Editing a minibinder against a BLUF domain-containing protein from Simiduia

Target sequence: MPRLLMYTSDACALMEQDPQQMAAGLADIERTAKQRNAELDVCGVLIVDQGHFVQILEGSTRAIDALMNSILADNRHKNVNILMDEPIAAKSFKDWNMDVFLLDDHPDLPGEEIGHFRDAYLANEKPNGVELGRWIKRLIAHPDIRFRGNQ

Starting binder, 71 residues: MERERELAEMLIEIAKRYKRNRRRGLLRGRRGRFNRRNARLFARIVRKILRRLGIDDADEIAEEVYDMLMN

Predicted complex (target, then binder):
């Protein structure tokens, strides 16, 4: 039975004080996490916002326990606080391979520009922001309604 | 963009699950609990993702998520 672990932590002082150290540390975390995920059949995401980390992991109890030991020993972050640690019926992050998701106000990411991507999304097919916002409010208000796209 | 939408939906579902489990007393024996600081961080993350998606009600939704985590 899969298990969900969610925790918060803070980037270490060196990474927080130096943007080049932050970028290098995050790249190293992503690289090692993706390799470890493949070996342990773990999925999830690392969300980064202003030096704060939120990590969500889904995997077997054995895999989560092994990762917990590594997480607690990792000196690239501090102040680990577990928010959820419980069995789940099915993985929700199946297609997420420990991707690092950056939310900083000034994302200097390589690749496509955010403006172009956002314009394509907003100009087109999917629910506009009003429709998506209305759907999310409905989802919040009705505890028994679930996303259709889960498995 | 597809990732932002999926992540926002999953985070909100996580908050709903946490509230449901707390109200049903199903958090027994678990180490994990939201405190005020961590709930604010979680809600801020939801707000930022919703703003990237162009959702006008992002602030309101994030406040509701915070309330789910704290009561």
């Amino acid at each position: 039975m899969p298990r969900l672990l969610m925790y918060t932590s803070d980037a270490c002082a060196l990474m927080e004080q130096d943007p080049q150290q932050m970028a290098a540390g995050l790249a190293d975390i992503e690289r090692t996490a993706k390799q470890r995920n493949a070996e342990l059949d773990v999925c999830g995401v690392l969300i980064v916002d202003q030096g704060h980390f939120v990590q969500i992991l889904e995997g077997s109890t054995r895999a989560i326990d092994a990762l917990m030991n590594s997480i607690l020993a990792d000196n690239r972050h501090k102040n680990v606080n577990i928010l959820m640690d419980e069995p789940i019926a099915a993985k929700s992050f199946k297609d997420w391979n420990m991707d690092v998701f950056l939310l900083d106000d000034h994302p200097d990411l390589p690749g496509e520009e955010i403006g172009h991507f956002r314009d394509a999304y907003l100009a087109n097919e999917k629910p506009n922001g009003v429709e998506l916002g209305r759907w999310i409010k409905r989802l919040i208000a009705h505890p028994d309604i679930r996303f259709r796209g889960n498995q | 963009m597809e990732r932002e939408r999926e992540l926002a939906e999953m985070l909100i579902e996580i908050a709903k699950r946490y509230k449901r489990n707390r109200r049903r007393g199903l958090l027994r024996g678990r180490r994990g609990r939201f405190n005020r600081r961590n709930a604010r961080l979680f809600a801020r993350i939801v707000r930022k993702i919703l703003r990237r998606l162009g959702i006008d009600d992002a602030d309101e939704i994030a406040e509701e998520v915070y309330d789910m985590l704290m009561n």

The binder's first two helices lay across a largely hydrophobic site formed by target strand residues M6, I47, V54, I56, M84 and F101 and loop residues F93, W96 and L103. Its first and third helices also met a target helix bearing I136, K137 and I140. Nothing was measured; all structures and effects on binding were predicted by a model. Each design was made from, and compared with, the best so far, called the parent. Edits always refer to the binder.

The first design was I14F/G32M. I14, in helix 1, had rested against target M6, I56, M84 and F93, while the loop residue G32 grazed target I82, L83 and M84. Predicted binding was much weaker. F14 exchanged target M84 for L4, and M32 reached target D85. The ring may have been too bulky, or the loop may have needed glycine's flexibility; the two effects could not be separated.

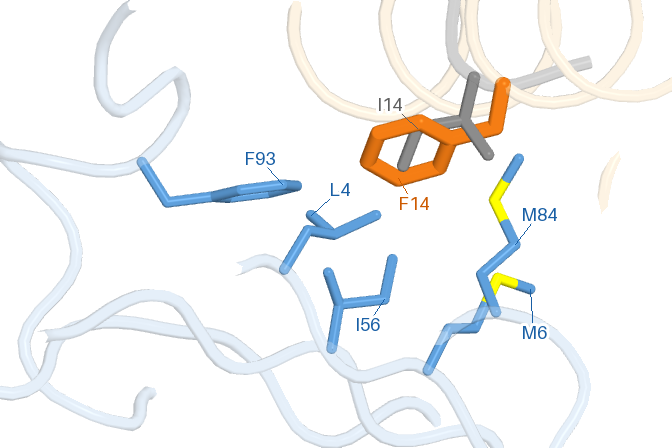
I14F among target L4, M6, I56, M84 and F93, with the old side chain gray, the new one orange and the target's residues blue. Throughout, dashed lines are the polar contacts of just the one model drawn; the discussion ignores those that don't recur across predictions.

R17F replaced a helix 1 arginine lying against target M84 and E86. The edit was expected to enhance affinity, and this design became the parent. F17 kept both neighbors and binder L27 gained contact with target E86, although binder N21 lost its hydrogen bond there. An aromatic ring probably covered the methionine better than a flexible, charged chain.

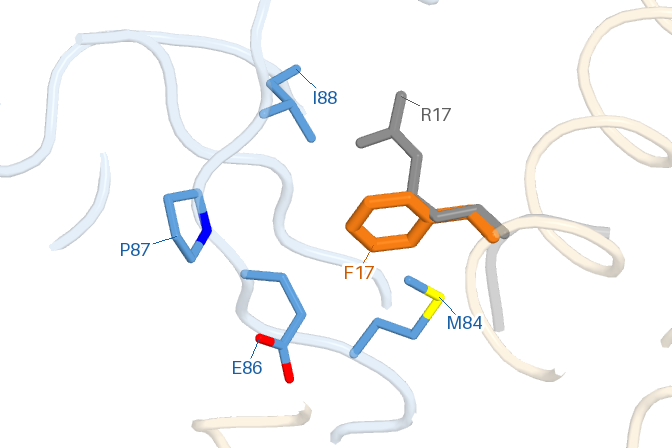
R17F beside target M84, E86, P87 and I88.

In E13Y/R51E, the helix 1 glutamate had touched target F147, and the helix 2 arginine had no lasting target partner. The design was inferior by the score. Y13 lay against target R146 instead, and E51 remained out of contact. Losing the F147 contact or making the binder more negative could each have contributed.

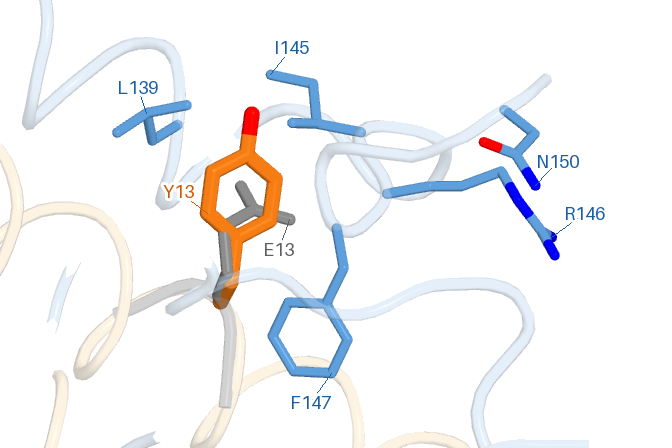
E13Y near target L139, I145, R146 and F147.

G32V/I45Q altered the loop glycine together with a helix 2 isoleucine seated on target I47, V54 and L103. This was expected to be a far weaker binder. V32 touched target I82, and Q45 kept the isoleucine's three neighbors. Burying a polar amide among them was probably costly, though a branched residue might also have strained the loop.

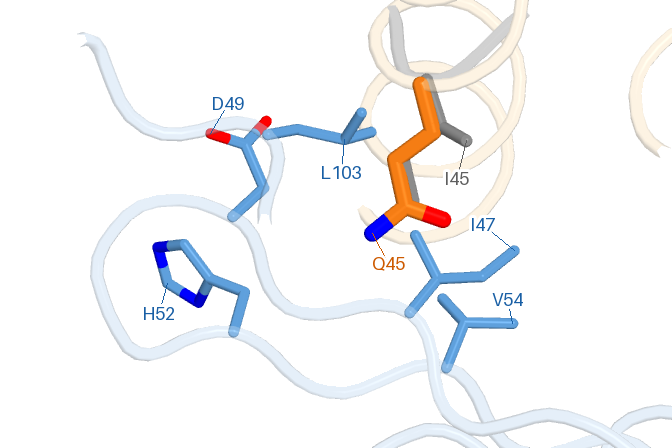
I45Q with target I47, D49, H52, V54 and L103.

I14E put an acid where the parent's isoleucine contacted target L4, M6, I56, M84 and F93. Predicted binding fell sharply, and the model could no longer place the binder reliably. The likely cause was the cost of stripping water from a carboxylate in a hydrophobic pocket.

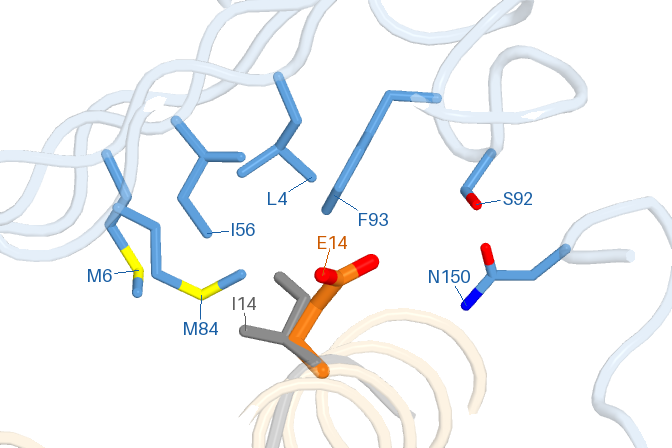
I14E laid onto the parent's pose, among target L4, M6, I56, M84 and F93.

L53E changed a helix 2 leucine that leaned on target L132. It was expected to reduce affinity greatly. E53 held no stable contact, and binder I12 came away from target L139. Even this small leucine pairing seemed important for holding the binder against the target helix.

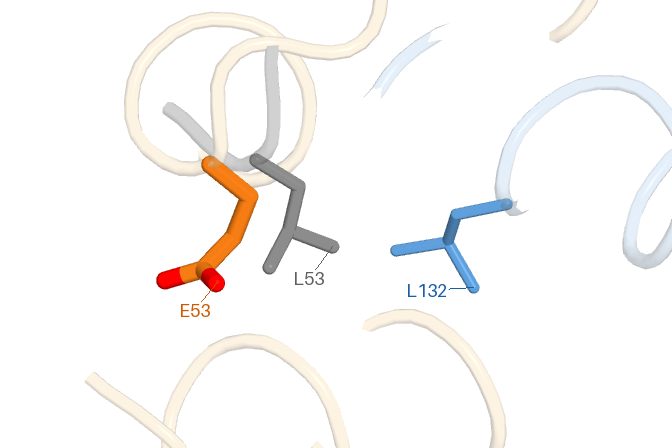
L53E next to target L132.

M1D/F17R changed the terminal methionine, then touching target E125, and restored arginine where phenylalanine covered target M84 and E86. Predicted binding was weaker. D1 only brushed target N124, while R17 kept both neighbors but sat close to the like charge of target R146. This agreed with the earlier preference for F17, although D1 may have shared the cost.

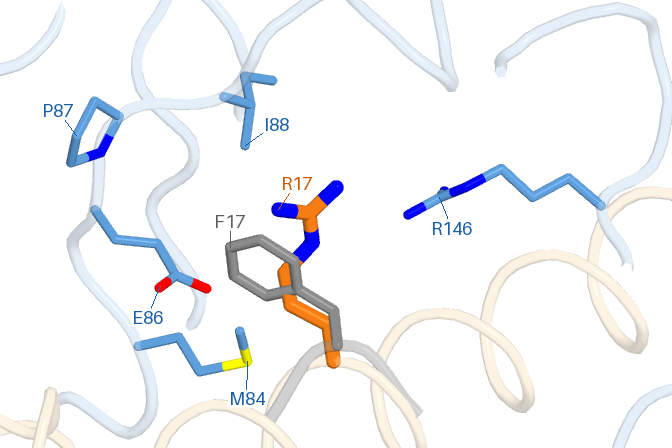
F17R with target M84, E86, I88 and R146.

L7E/N38D involved both main helices. L7 had nestled among target I47, F93, W96 and F101, and N38 had hydrogen-bonded to target T8 and touched L83. The score placed this design far below the parent. No trustworthy binding arrangement emerged, so new contacts could not be assigned. A charge in the aromatic cluster was a plausible cause, but D38 was not tested alone.

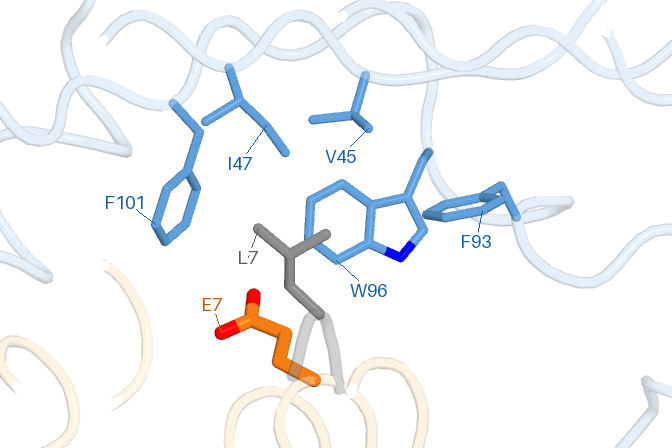
L7E laid onto the parent's pose, among target V45, I47, F93, W96 and F101.

Next came R3K/L27Q. R3, in helix 1, had touched target W96, hydrogen-bonded to the D95 backbone and formed a salt bridge with D99; the loop residue L27 had touched target E86. Predicted binding was stronger, and both edits were carried forward. K3 retained only W96, and Q27 had no regular partner. Elsewhere, binder F17 reached target I88, and binder R33 made a backbone hydrogen bond with target I82. The edited residues' own contacts did not explain the gain, which may have come from the loop resettling.

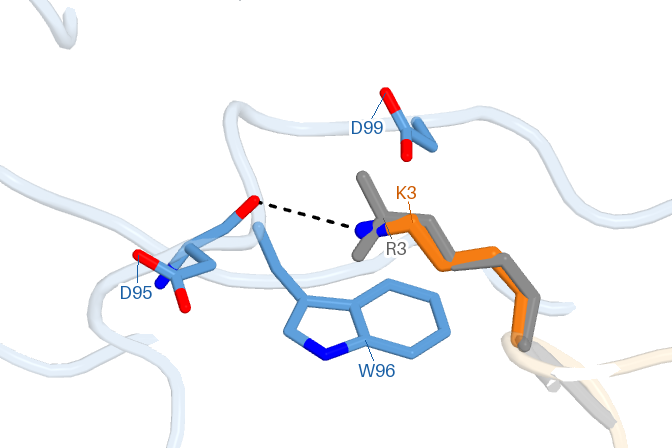
R3K beside target D95, W96 and D99.

In M1V/K16N/L41Y, M1 had touched target P127, K16 had hydrogen-bonded to the backbone of target L139, H142 and D144, and L41 had rested on target H52 and V54. A much weaker binder was predicted. V1 added target N124, and N16 touched only target P143. Y41 gained target T8 and a hydrogen bond to the H52 backbone, but binder N38 lost its bond to T8. Asparagine was probably too short to replace lysine's bonds, and tyrosine may have crowded its neighbor.

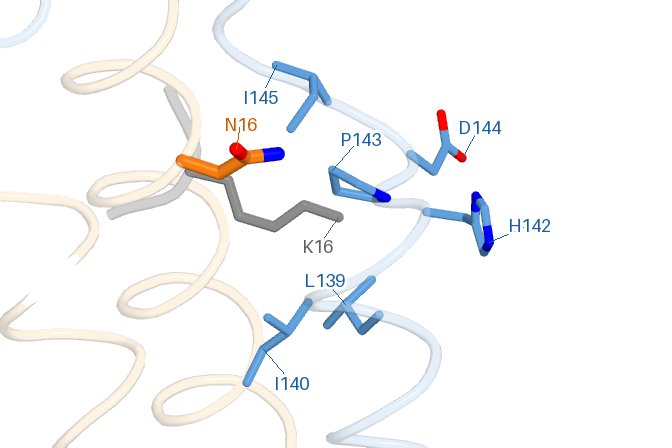
K16N with target L139, H142, P143 and D144.

E4Q/L41I changed a helix 1 glutamate lying on target F101 and the helix 2 leucine on target H52 and V54. The pair was expected to reduce affinity. Q4 just skimmed target F101 and A123, and I41 lost V54. Branching nearer the backbone may have fitted this surface less well, though either edit could have been responsible.

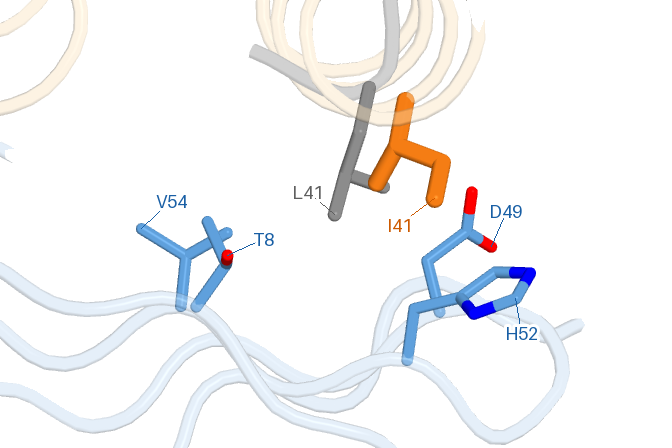
L41I over target T8, D49, H52 and V54.

R20L/R52Y/I55L followed. R20 had touched target I145; R52 had hydrogen-bonded to the backbone of target L102 and L103 and lain against L103 and Y121; I55 had contacted target L132 and G133. By the score, the design was inferior. L20 lost its contact, Y52 merely grazed target F117, and L55 kept both partners. The loss of R52's bonds was a likely, though unisolated, cause.

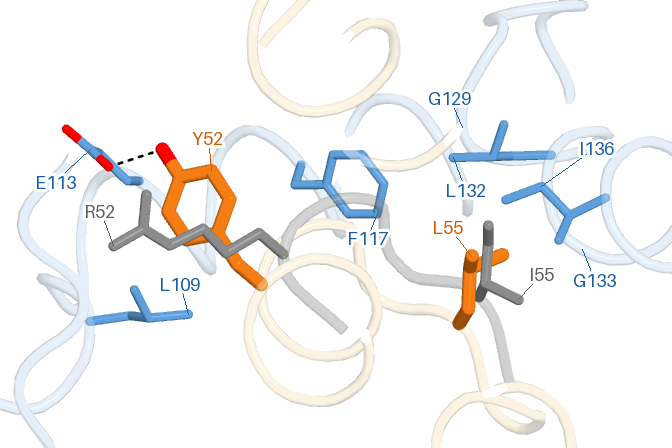
R52Y and I55L with target F117, G129, L132 and G133.

K48L replaced a helix 2 lysine that touched target L103 and formed a salt bridge with target D49. Predicted binding weakened. L48 kept only L103, suggesting that lysine served twice here, with its carbon chain against the leucine and its charged tip at the aspartate.

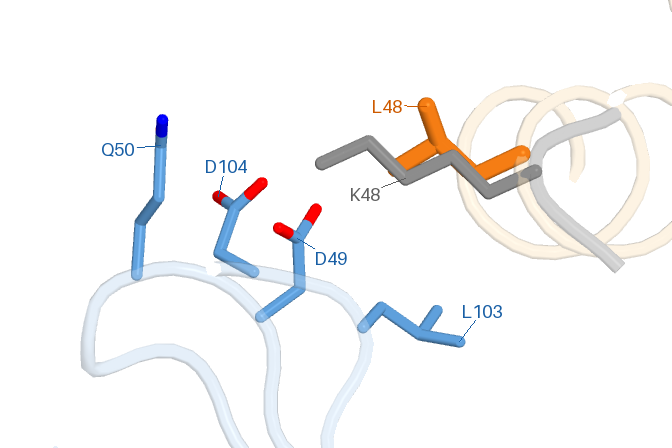
K48L beside target D49, Q50, L103 and D104.

In E9H/L50Y, E9 of helix 1 had hydrogen-bonded to target W135 and touched L139, while L50 of helix 2 had slight contact with target I136. This was expected to be a weaker binder. Neither new residue engaged the target consistently, and the binder shifted, losing contacts with target L132, I136 and L139. The missing hydrogen bond or the tyrosine's bulk may have unseated it.

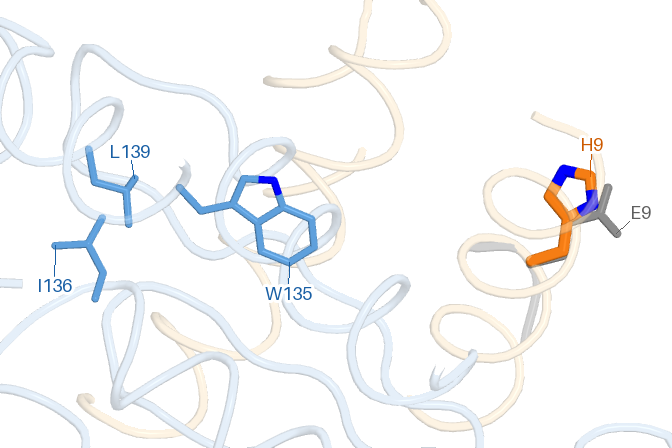
E9H near target W135, I136 and L139.

E2S/I14L/I55V changed a terminal glutamate with no stable partner, the isoleucine among target M6, I56, M84, F93 and F147, and the loop isoleucine on target L132 and G133. The design was superior by the score and became the parent. S2 touched target A123, L14 traded target M6 and M84 for L4, and V55 kept its neighbors. Binder L53 also reached target P127. Small changes of shape may have improved the fit, but no single edit could be credited.

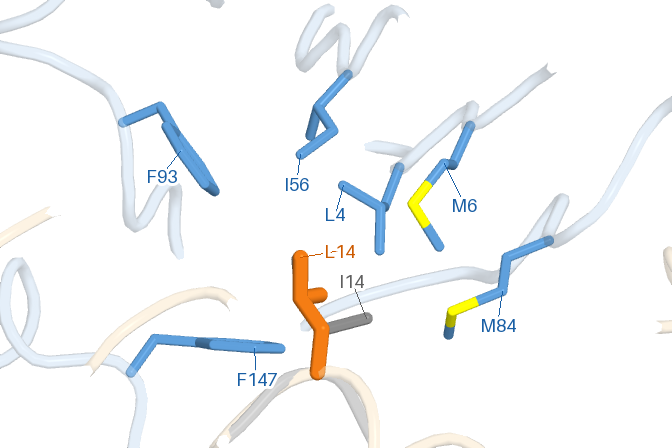
I14L among target L4, M6, I56, M84, F93 and F147.

R20D reversed the charge of a helix 1 residue that had hydrogen-bonded to the target P143 backbone and touched I145. Predicted binding was essentially unchanged, and the parent was kept. D20 made no lasting contact, while binder E13 gained a salt bridge with target R148. The arginine's contacts appeared dispensable or readily compensated.

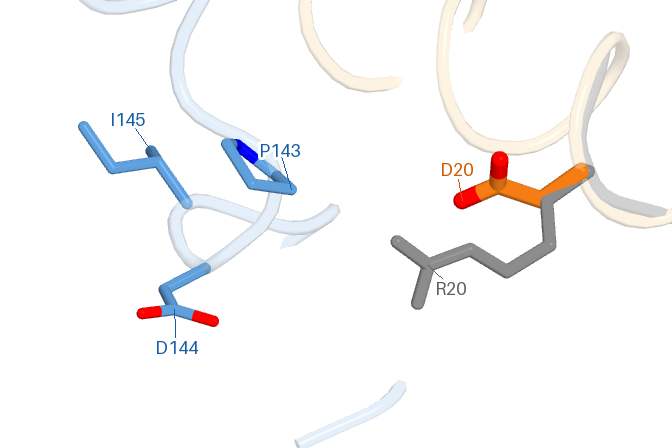
R20D near target P143, D144 and I145.

The best design carried E2S/R3K/I14L/R17F/L27Q/I55V. It had a confidently modelled interface and was expected to be a much stronger binder than the start.

Final binder: MSKERELAEMLIELAKFYKRNRRRGLQRGRRGRFNRRNARLFARIVRKILRRLGVDDADEIAEEVYDMLMN

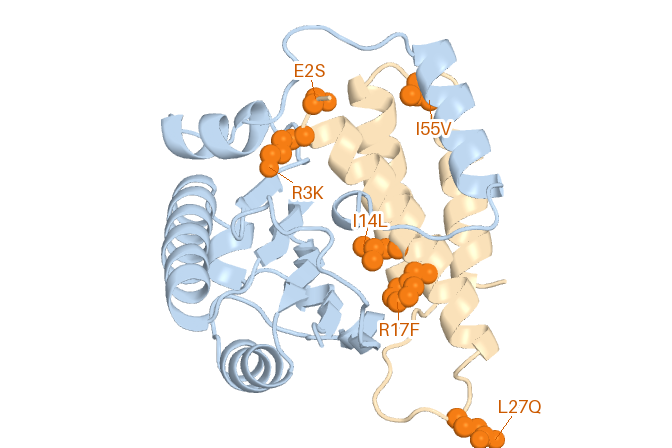
The whole final complex, with the target pale blue, the binder pale orange and side chains that differ from the start as orange spheres.

For this target, the predictions favored a hydrophobic center: leucine or isoleucine at binder position 14 against target I56 and F93, leucine at 53 against target L132, and phenylalanine at 17 over target M84. Combined edits gave less direct support for keeping binder L7 among the target's aromatics, L41 and I45 on its strands, and G32 in the loop.

Around that center, they favored binder K48 paired with target D49 and, more tentatively, K16 and R52 reaching the target backbone and E9 bonded to target W135. Binder position 20 tolerated either charge. The clearest thing to avoid was an acid at binder position 14 or 53, with polar residues at 7 or 45 and large rings at 14 or 41 also suspect.